The starting design is a nanobody, a single antibody domain with three binding loops (CDR1, CDR2 and CDR3) on a supporting framework. It has no reliably predicted way of sitting on its target, a lysozyme inhibitor LprI family protein from Pleomorphomonadaceae. All structures and effects described here are computed, not measured, and may not reflect real binding.

Target sequence: MTVCRRVVFSVLALTMATLSPAAGRAADPSFDCDRPKGEIETLICGDDELAALDVELAKAFAGALARSAANNVQDLRSSQDDWVKARNACRQADDKRGCAIDAYRKRLGEI

Starting nanobody sequence: QVQLQESGGGLVQPGGSLRLSCAASGTGSFSNVVGWYRQAPGKERELVASILNSGITDYAESVEGRFTISRDNVKNTLYLQMNSLKPEDTAMYYCRDLWDGSWGQGTQVTVSS

In silico complex, binder last:
Amino acid sequence: MTVCRRVVFSVLALTMATLSPAAGRAADPSFDCDRPKGEIETLICGDDELAALDVELAKAFAGALARSAANNVQDLRSSQDDWVKARNACRQADDKRGCAIDAYRKRLGEI
Amino acid sequence: QVQLQESGGGLVQPGGSLRLSCAASGTGSFSNVVGWYRQAPGKERELVASILNSGITDYAESVEGRFTISRDNVKNTLYLQMNSLKPEDTAMYYCRDLWDGSWGQGTQVTVSS
Repeated sequence: MTVCRRVVFSVLALTMATLSPAAGRAADPSFDCDRPKGEIETLICGDDELAALDVELAKAFAGALARSAANNVQDLRSSQDDWVKARNACRQADDKRGCAIDAYRKRLGEI
Repeated sequence: QVQLQESGGGLVQPGGSLRLSCAASGTGSFSNVVGWYRQAPGKERELVASILNSGITDYAESVEGRFTISRDNVKNTLYLQMNSLKPEDTAMYYCRDLWDGSWGQGTQVTVSS
């Protein structure tokens, strides 16, 4: 039992050193980074600060849904969809990263 | 129309564990955001835990570290693992699809010596 773990550890350590995607990888955002939907999602997937902001916004939005009466859920969903479109329009900005950070921080203050 | 059905409630001693399940049926799977609520006698219904389709979770402060929410998108089932149960956890537990507002009928959890 113990000998098996040591052998696996040695091989894994060498492999992790060469494939360290976890060491360079941003935190996982709320969407699938294997299939990003356009340039801004790709940017978020490669940026630790943007990914962390996305996680914080997803939690805040889930909280807003949880506090909402059933008849208000549609409005929250629509406003969030509109916000996602506005965030993705940052692909047109000179500073795409700064645009996206500002979009997340502004939205966190609104919800 | 999504129908939600909870199971796994029951009577358990303090310090014990229970695992609640919520199966979604009807026209589709759970939406992007699903969660567990509870309502103790004489109290308002409160959110206990939520989970996004991505796996992001959030917990009420009173259950953090003791309860674990999870979802199986293949089986279309939401789970709540409840460990280190206390008498204050006694409540009717409901699953909810937060995206469309649908509720389950609830399952009773009673923690009593």

Residues are numbered sequentially along each chain, not by an antibody convention. Each step makes substitutions in the working design, the best nanobody so far.

## Step 1: S50F

Against the starting design, S50F in CDR2 wins on predicted binding by a wide margin. The nanobody now settles into a defined position, with Phe50 lying against the target's Lys59 and Ala62. Alanine leaves room for a ring to approach, and lysine offers a hydrocarbon stem, so phenylalanine plausibly supplies an anchor that the small, polar serine could not. This variant becomes the working design.

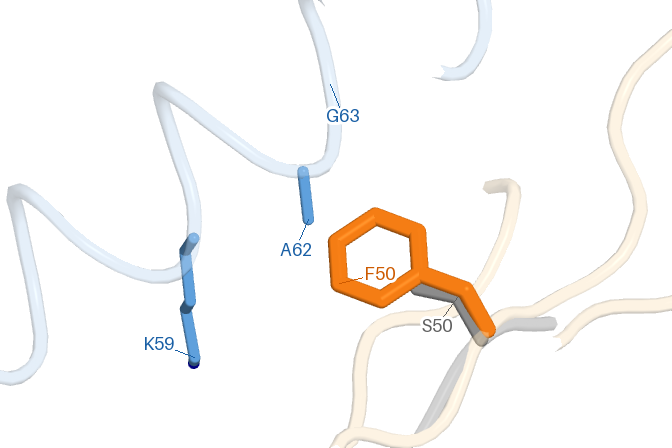
S50F beside target Lys59, Ala62 and Gly63, with the old side chain in gray, the new one in orange and target residues in blue. Throughout, dashed lines are the polar contacts of just the one model drawn; a bond that most other predictions lack is treated as absent in the text.

## Step 2: F30L and L98I

For binding to the target, F30L in CDR1 with L98I in CDR3 is predicted to be beneficial. Neither residue at position 30 makes lasting contact. Leu98 touched the target's Ala66, whereas Ile98, which branches closer to the backbone, also reaches Leu65. The nanobody's Phe50 extends its packing to Gly63. A snugger nonpolar fit could explain the gain, though the substitutions are not tested separately. Both are carried forward.

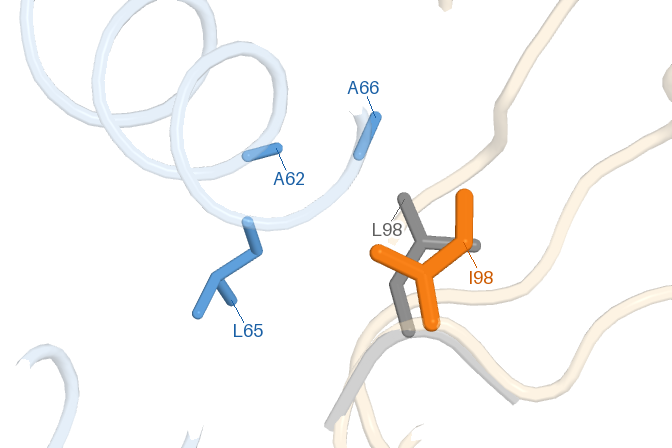
L98I beside target Ala62, Leu65 and Ala66.

## Step 3: F50G and S54N

F50G and S54N, both in CDR2, are together expected to impair binding severely. Glycine has no side chain to replace the ring's packing on the target's Lys59, Ala62 and Gly63. Asn54 keeps serine's contact with target Ser30 and adds hydrogen bonds to the backbone of Pro29 and Ser30.

Elsewhere, the nanobody's Tyr37 and Leu47 stop packing on Ala66, and its Trp99 loses a backbone hydrogen bond to Arg77. Removing the ring may loosen the whole interface, but either substitution could contribute. Neither is kept.

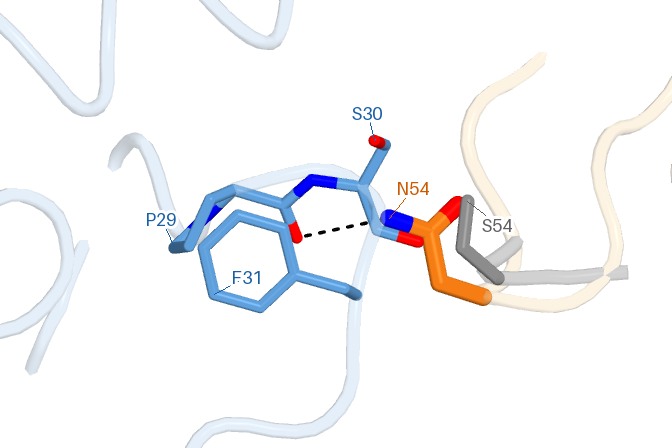
S54N beside target Pro29, Ser30 and Phe31.

## Step 4: F50I and I56R

Against the working design, the CDR2 pair F50I and I56R loses heavily on modelled binding. No dependable placement remains, so the new contacts cannot be read. Previously, the nanobody's Ile56 rested on the target's Ser30, Val55 and Lys59. Arginine would bring a positive charge near that lysine, while isoleucine at 50 lacks the ring's flat face. Either could unsettle the fit, and both are discarded.

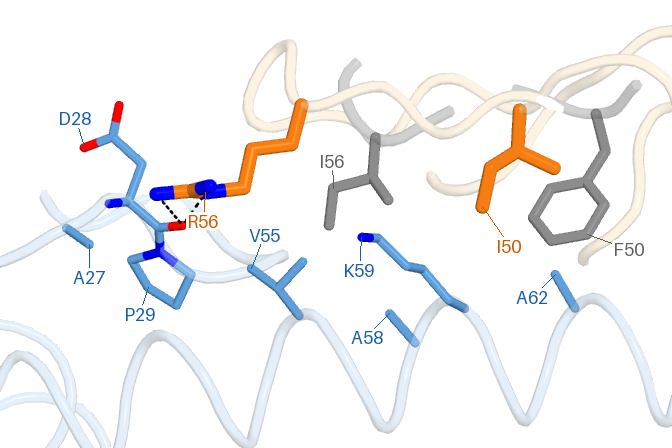
I56R and F50I with target Ala27, Asp28, Pro29, Val55, Ala58, Lys59 and Ala62.

## Step 5: R96Y

R96Y in CDR3 is expected to be strongly detrimental to binding. Arg96 hydrogen-bonded to the backbone of the target's Ala66 and Ser68, where a helix gives way to a loop. Tyr96 instead packs on Leu65, the nanobody shifts, and its Phe50 leaves Gly63. Helix ends often expose carbonyl oxygens that suit arginine's long, positive side chain, and nonpolar packing seems a poor replacement. Arg96 stays.

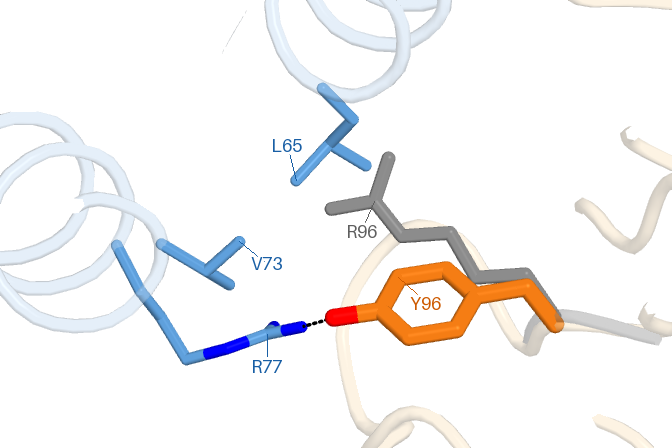
R96Y with target Leu65, Val73 and Arg77, the old binder superimposed on the new pose.

## Step 6: I98F and W99Q

I98F and W99Q in CDR3 are together predicted to weaken binding. Phe98 touches the target's Leu65 and Ala66, as isoleucine did. Gln99 retains tryptophan's packing and backbone hydrogen bond with Arg77, but gives up Phe61 and Leu65, nonpolar residues better suited to a broad ring. The nanobody's Arg96 gains a hydrogen bond to the Leu65 backbone, while its Phe50 loses Gly63. The reduced packing may matter, though the substitutions' shares are unclear. The working design stands.

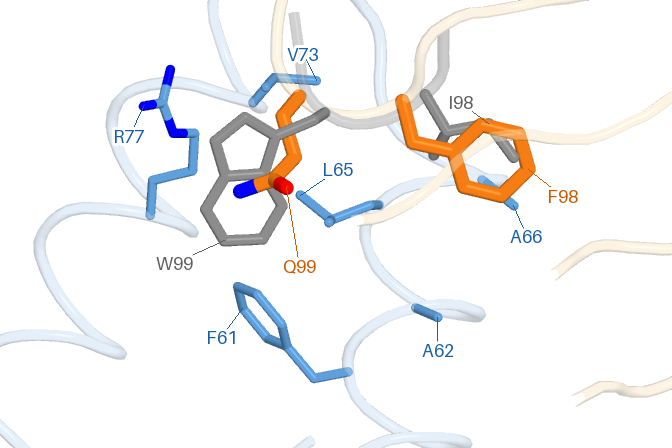
W99Q and I98F with target Phe61, Ala62, Leu65, Ala66, Val73 and Arg77.

## Step 7: F50I and I98W

Compared with the working design, F50I with I98W loses a great deal of computed binding strength. The nanobody again has no trustworthy placement. The pair removes the ring at 50 and puts a much bulkier residue where Ile98 met the target's Leu65 and Ala66. The variant that failed to settle in step 4 also carried F50I, which casts suspicion on it, but it never appears alone. Neither substitution is adopted.

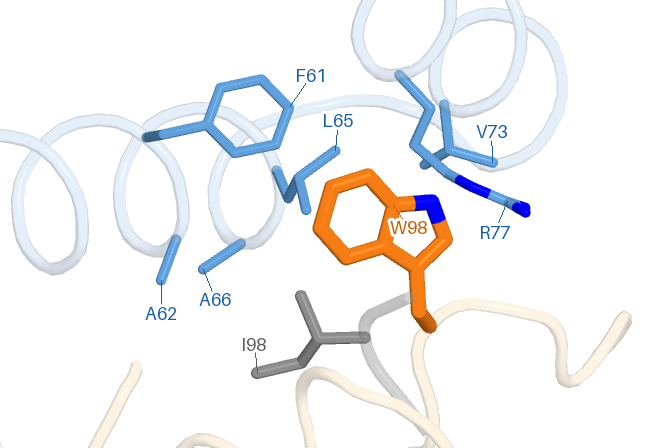
I98W with target Phe61, Ala62, Leu65, Ala66, Val73 and Arg77, the variant superimposed on the earlier design's pose.

## Step 8: L52A and D100S

For predicted binding, L52A in CDR2 with D100S in CDR3 is highly detrimental. Leu52 rested on the target's Ala58, which the shorter alanine no longer reliably reaches. Ser100 only grazes Val73 and Arg77, where aspartate had no lasting contact. The nanobody's Phe50 also loses Lys59, and its Ile56 loses Ser30. Leu52 may brace these CDR2 neighbors, although the pairing leaves that unproven. Both substitutions are dropped.

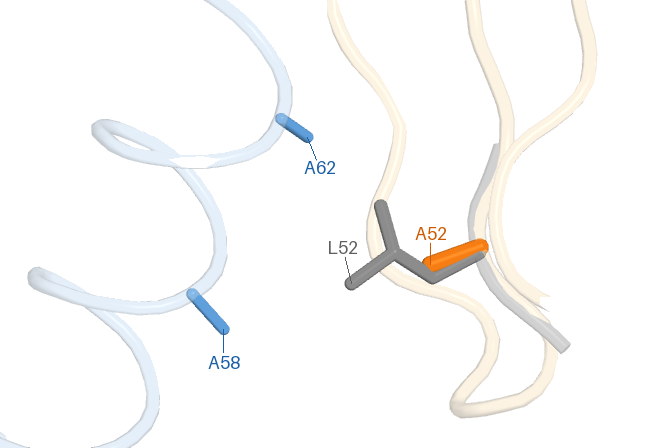
L52A beside target Ala58 and Ala62.

## Step 9: D100Y

D100Y in CDR3 is predicted to improve binding. Tyr100 packs against the target's Arg77, and the nanobody's Asp58 gains contact with Lys59. Aspartate might seem the natural partner for arginine, but it formed no persistent interaction here. An aromatic ring can lie along arginine's stem or its flat, charged tip, which may explain the advantage. D100Y joins the working design.

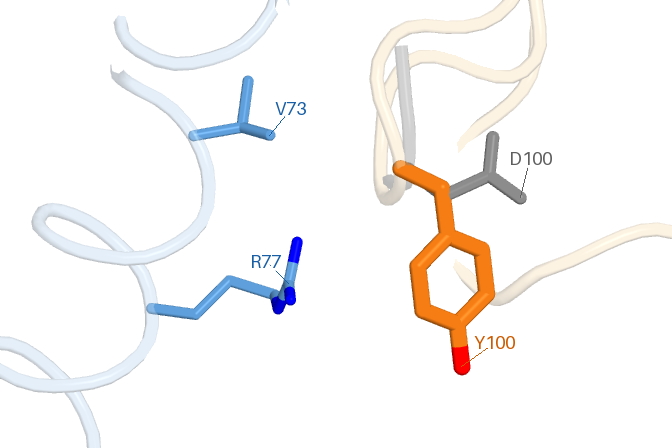
D100Y beside target Val73 and Arg77.

## Step 10: I98F

Against the working design, I98F on its own loses on predicted binding by a large margin. Phe98 still meets the target's Leu65 and Ala66, and the nanobody's Arg96 adds a hydrogen bond to the Leu65 backbone. However, its Phe50 loses Gly63, Trp99 loses Leu65, and Tyr100 loses Arg77.

The ring appears to crowd its neighbors. The milder setback in step 6 could reflect room left by the smaller Gln99, though position 100 also differed. Ile98 is retained.

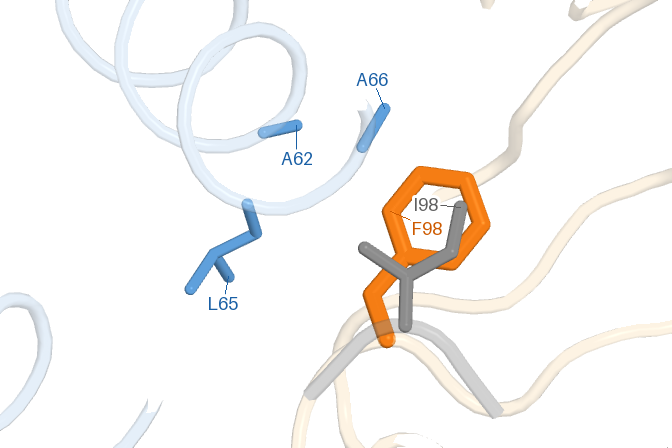
I98F beside target Ala62, Leu65 and Ala66.

## Step 11: R96H and W99L

R96H with W99L in CDR3 is predicted to be very detrimental to binding. The shorter His96 makes no lasting contact, forfeiting arginine's hydrogen bonds to the target's Ala66 and Ser68. Leu99 keeps Leu65 and Arg77 but loses Phe61 and the backbone hydrogen bond to Arg77, which the nanobody's Tyr100 also stops touching. Both positions seem to need their reach, although their effects cannot be separated here. The pair is set aside.

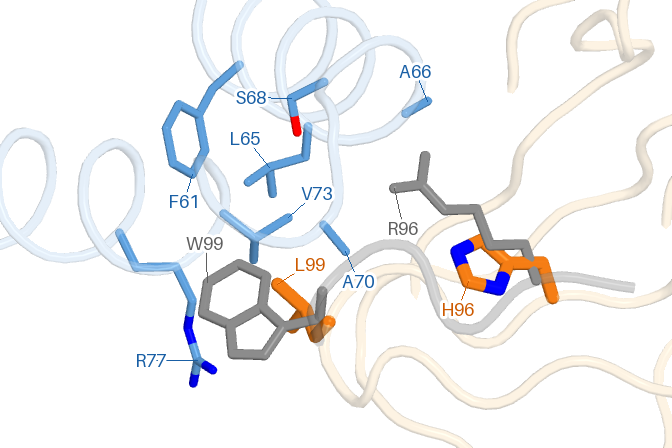
W99L and R96H with target Phe61, Leu65, Ala66, Ser68, Ala70, Val73 and Arg77.

## Step 12: N53R

N53R in CDR2 is expected to make little difference to binding. Neither asparagine nor arginine engages the target consistently. Even within a binding loop, added length and charge may count for little when the side chain has no partner. The working design keeps Asn53.

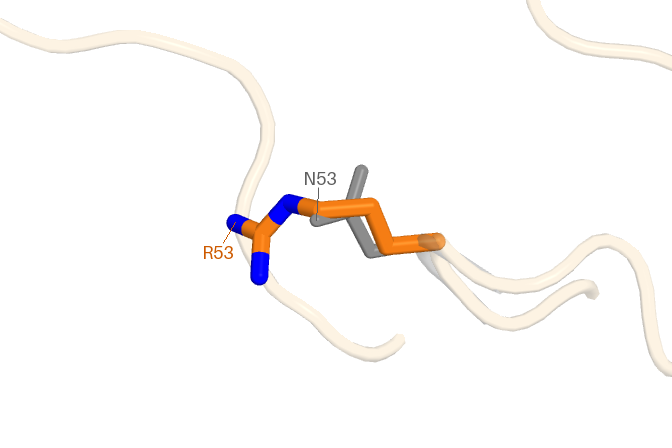
N53R, with no target residue close enough to be drawn.

## Step 13: S54Y and D58N

Against the working design, S54Y with D58N in CDR2 comes out about even on modelled binding. Tyr54 trades serine's contact with the target's Ser30 for packing on Phe31 and Asp32. Asn58, lacking aspartate's negative charge, no longer holds contact with Lys59. A gain may offset a loss, or both changes may be minor. Neither is carried forward.

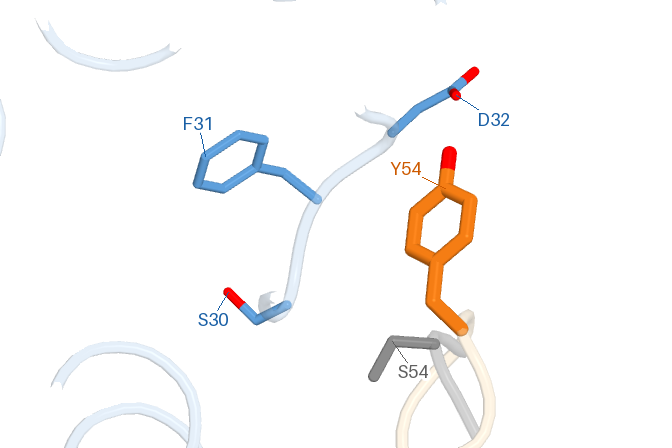
S54Y beside target Ser30, Phe31 and Asp32.

## Step 14: F50Y

For binding to the target, F50Y is expected to be detrimental. Tyr50 preserves the packing on the target's Ala62 and Gly63, but exchanges packing on Lys59 for a hydrogen bond to its backbone. A hydroxyl must shed water to enter an interface, and the new bond may not repay that cost and the lost packing. Phe50 remains.

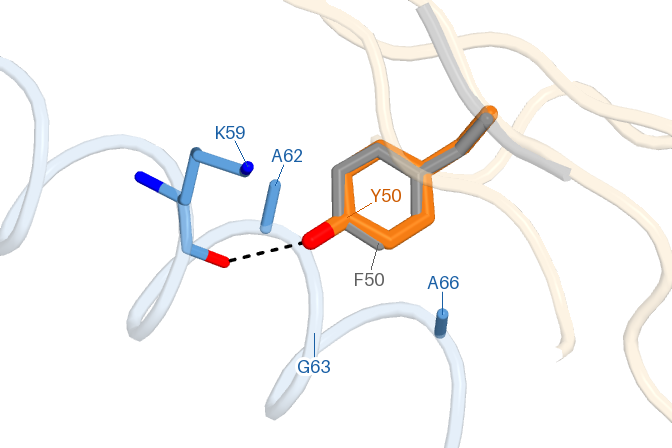
F50Y beside target Lys59, Ala62, Gly63 and Ala66.

## Step 15: G101N

G101N in CDR3 is predicted to impair binding. Gly101 only brushed the target's Ala70 and Val73, while Asn101 packs on Ala70. Meanwhile, the nanobody's Arg96 loses its hydrogen bond to Ser68, Trp99 loses Phe61, and Tyr100 loses Arg77. Glycine's small size or flexibility may be what lets the rest of the loop seat properly, and it is kept.

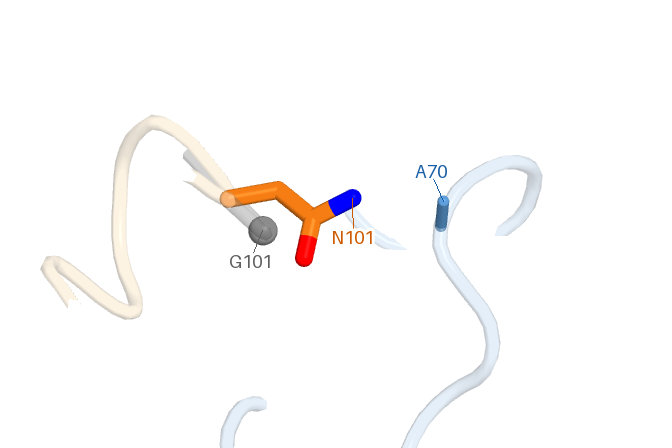
G101N beside target Ala70.

## Step 16: S54N

Against the working design, S54N alone loses on computed binding. Ser54 packed on the target's Ser30, whereas Asn54 hydrogen-bonds to that residue's backbone. The contacts do not clearly explain the decline, though a hydrogen bond to an exposed loop may merely replace one with water. Ser54 stays.

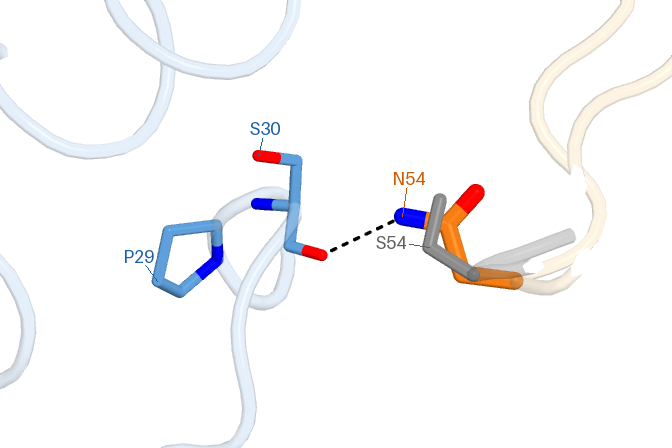
S54N beside target Pro29 and Ser30.

## What this target wants from a binder

The best design overall is the one from step 9, carrying F30L, S50F, L98I and D100Y. It has a confidently modelled interface and is predicted to bind far better than the start.

Final nanobody sequence: QVQLQESGGGLVQPGGSLRLSCAASGTGSLSNVVGWYRQAPGKERELVAFILNSGITDYAESVEGRFTISRDNVKNTLYLQMNSLKPEDTAMYYCRDIWYGSWGQGTQVTVSS

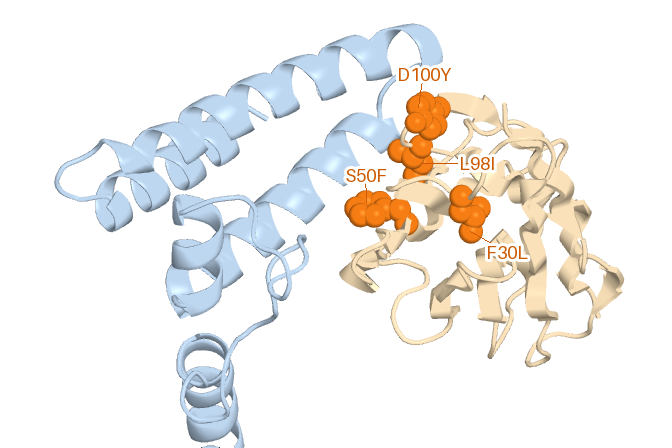
The whole final complex, with the target in pale blue, the binder in pale orange and side chains that differ from the start as orange spheres.

The predictions favor close nonpolar packing along the target's helical face from Val55 to Ala66. Phenylalanine at nanobody position 50 is the clearest anchor, covering Lys59, Ala62 and Gly63. Around it, the nanobody's Val33 meets Ala62, Leu52 meets Ala58 and Ala62, and Ile56 spans Ser30, Val55 and Lys59. Framework residues Tyr37 and Leu47 close on Ala66, with Tyr37 also hydrogen-bonding to its backbone.

In CDR3, the predictions favor arginine at 96 for the target backbone at Ala66 and Ser68, and a compact isoleucine at 98 against Leu65 and Ala66. Tryptophan at 99 bridges Phe61, Leu65 and Arg77, although its replacements were tested only in pairs. Tyrosine suits position 100 beside Arg77, and glycine suits 101. Position 53 appears tolerant, while 54 does better with serine than asparagine.

The predictions argue against removing the ring at 50 or adding a hydroxyl to it, replacing Arg96, and adding bulk at 98 or 101. They also caution against shrinking Leu52 or Trp99, and against gaining a contact or hydrogen bond at the expense of packing already in place.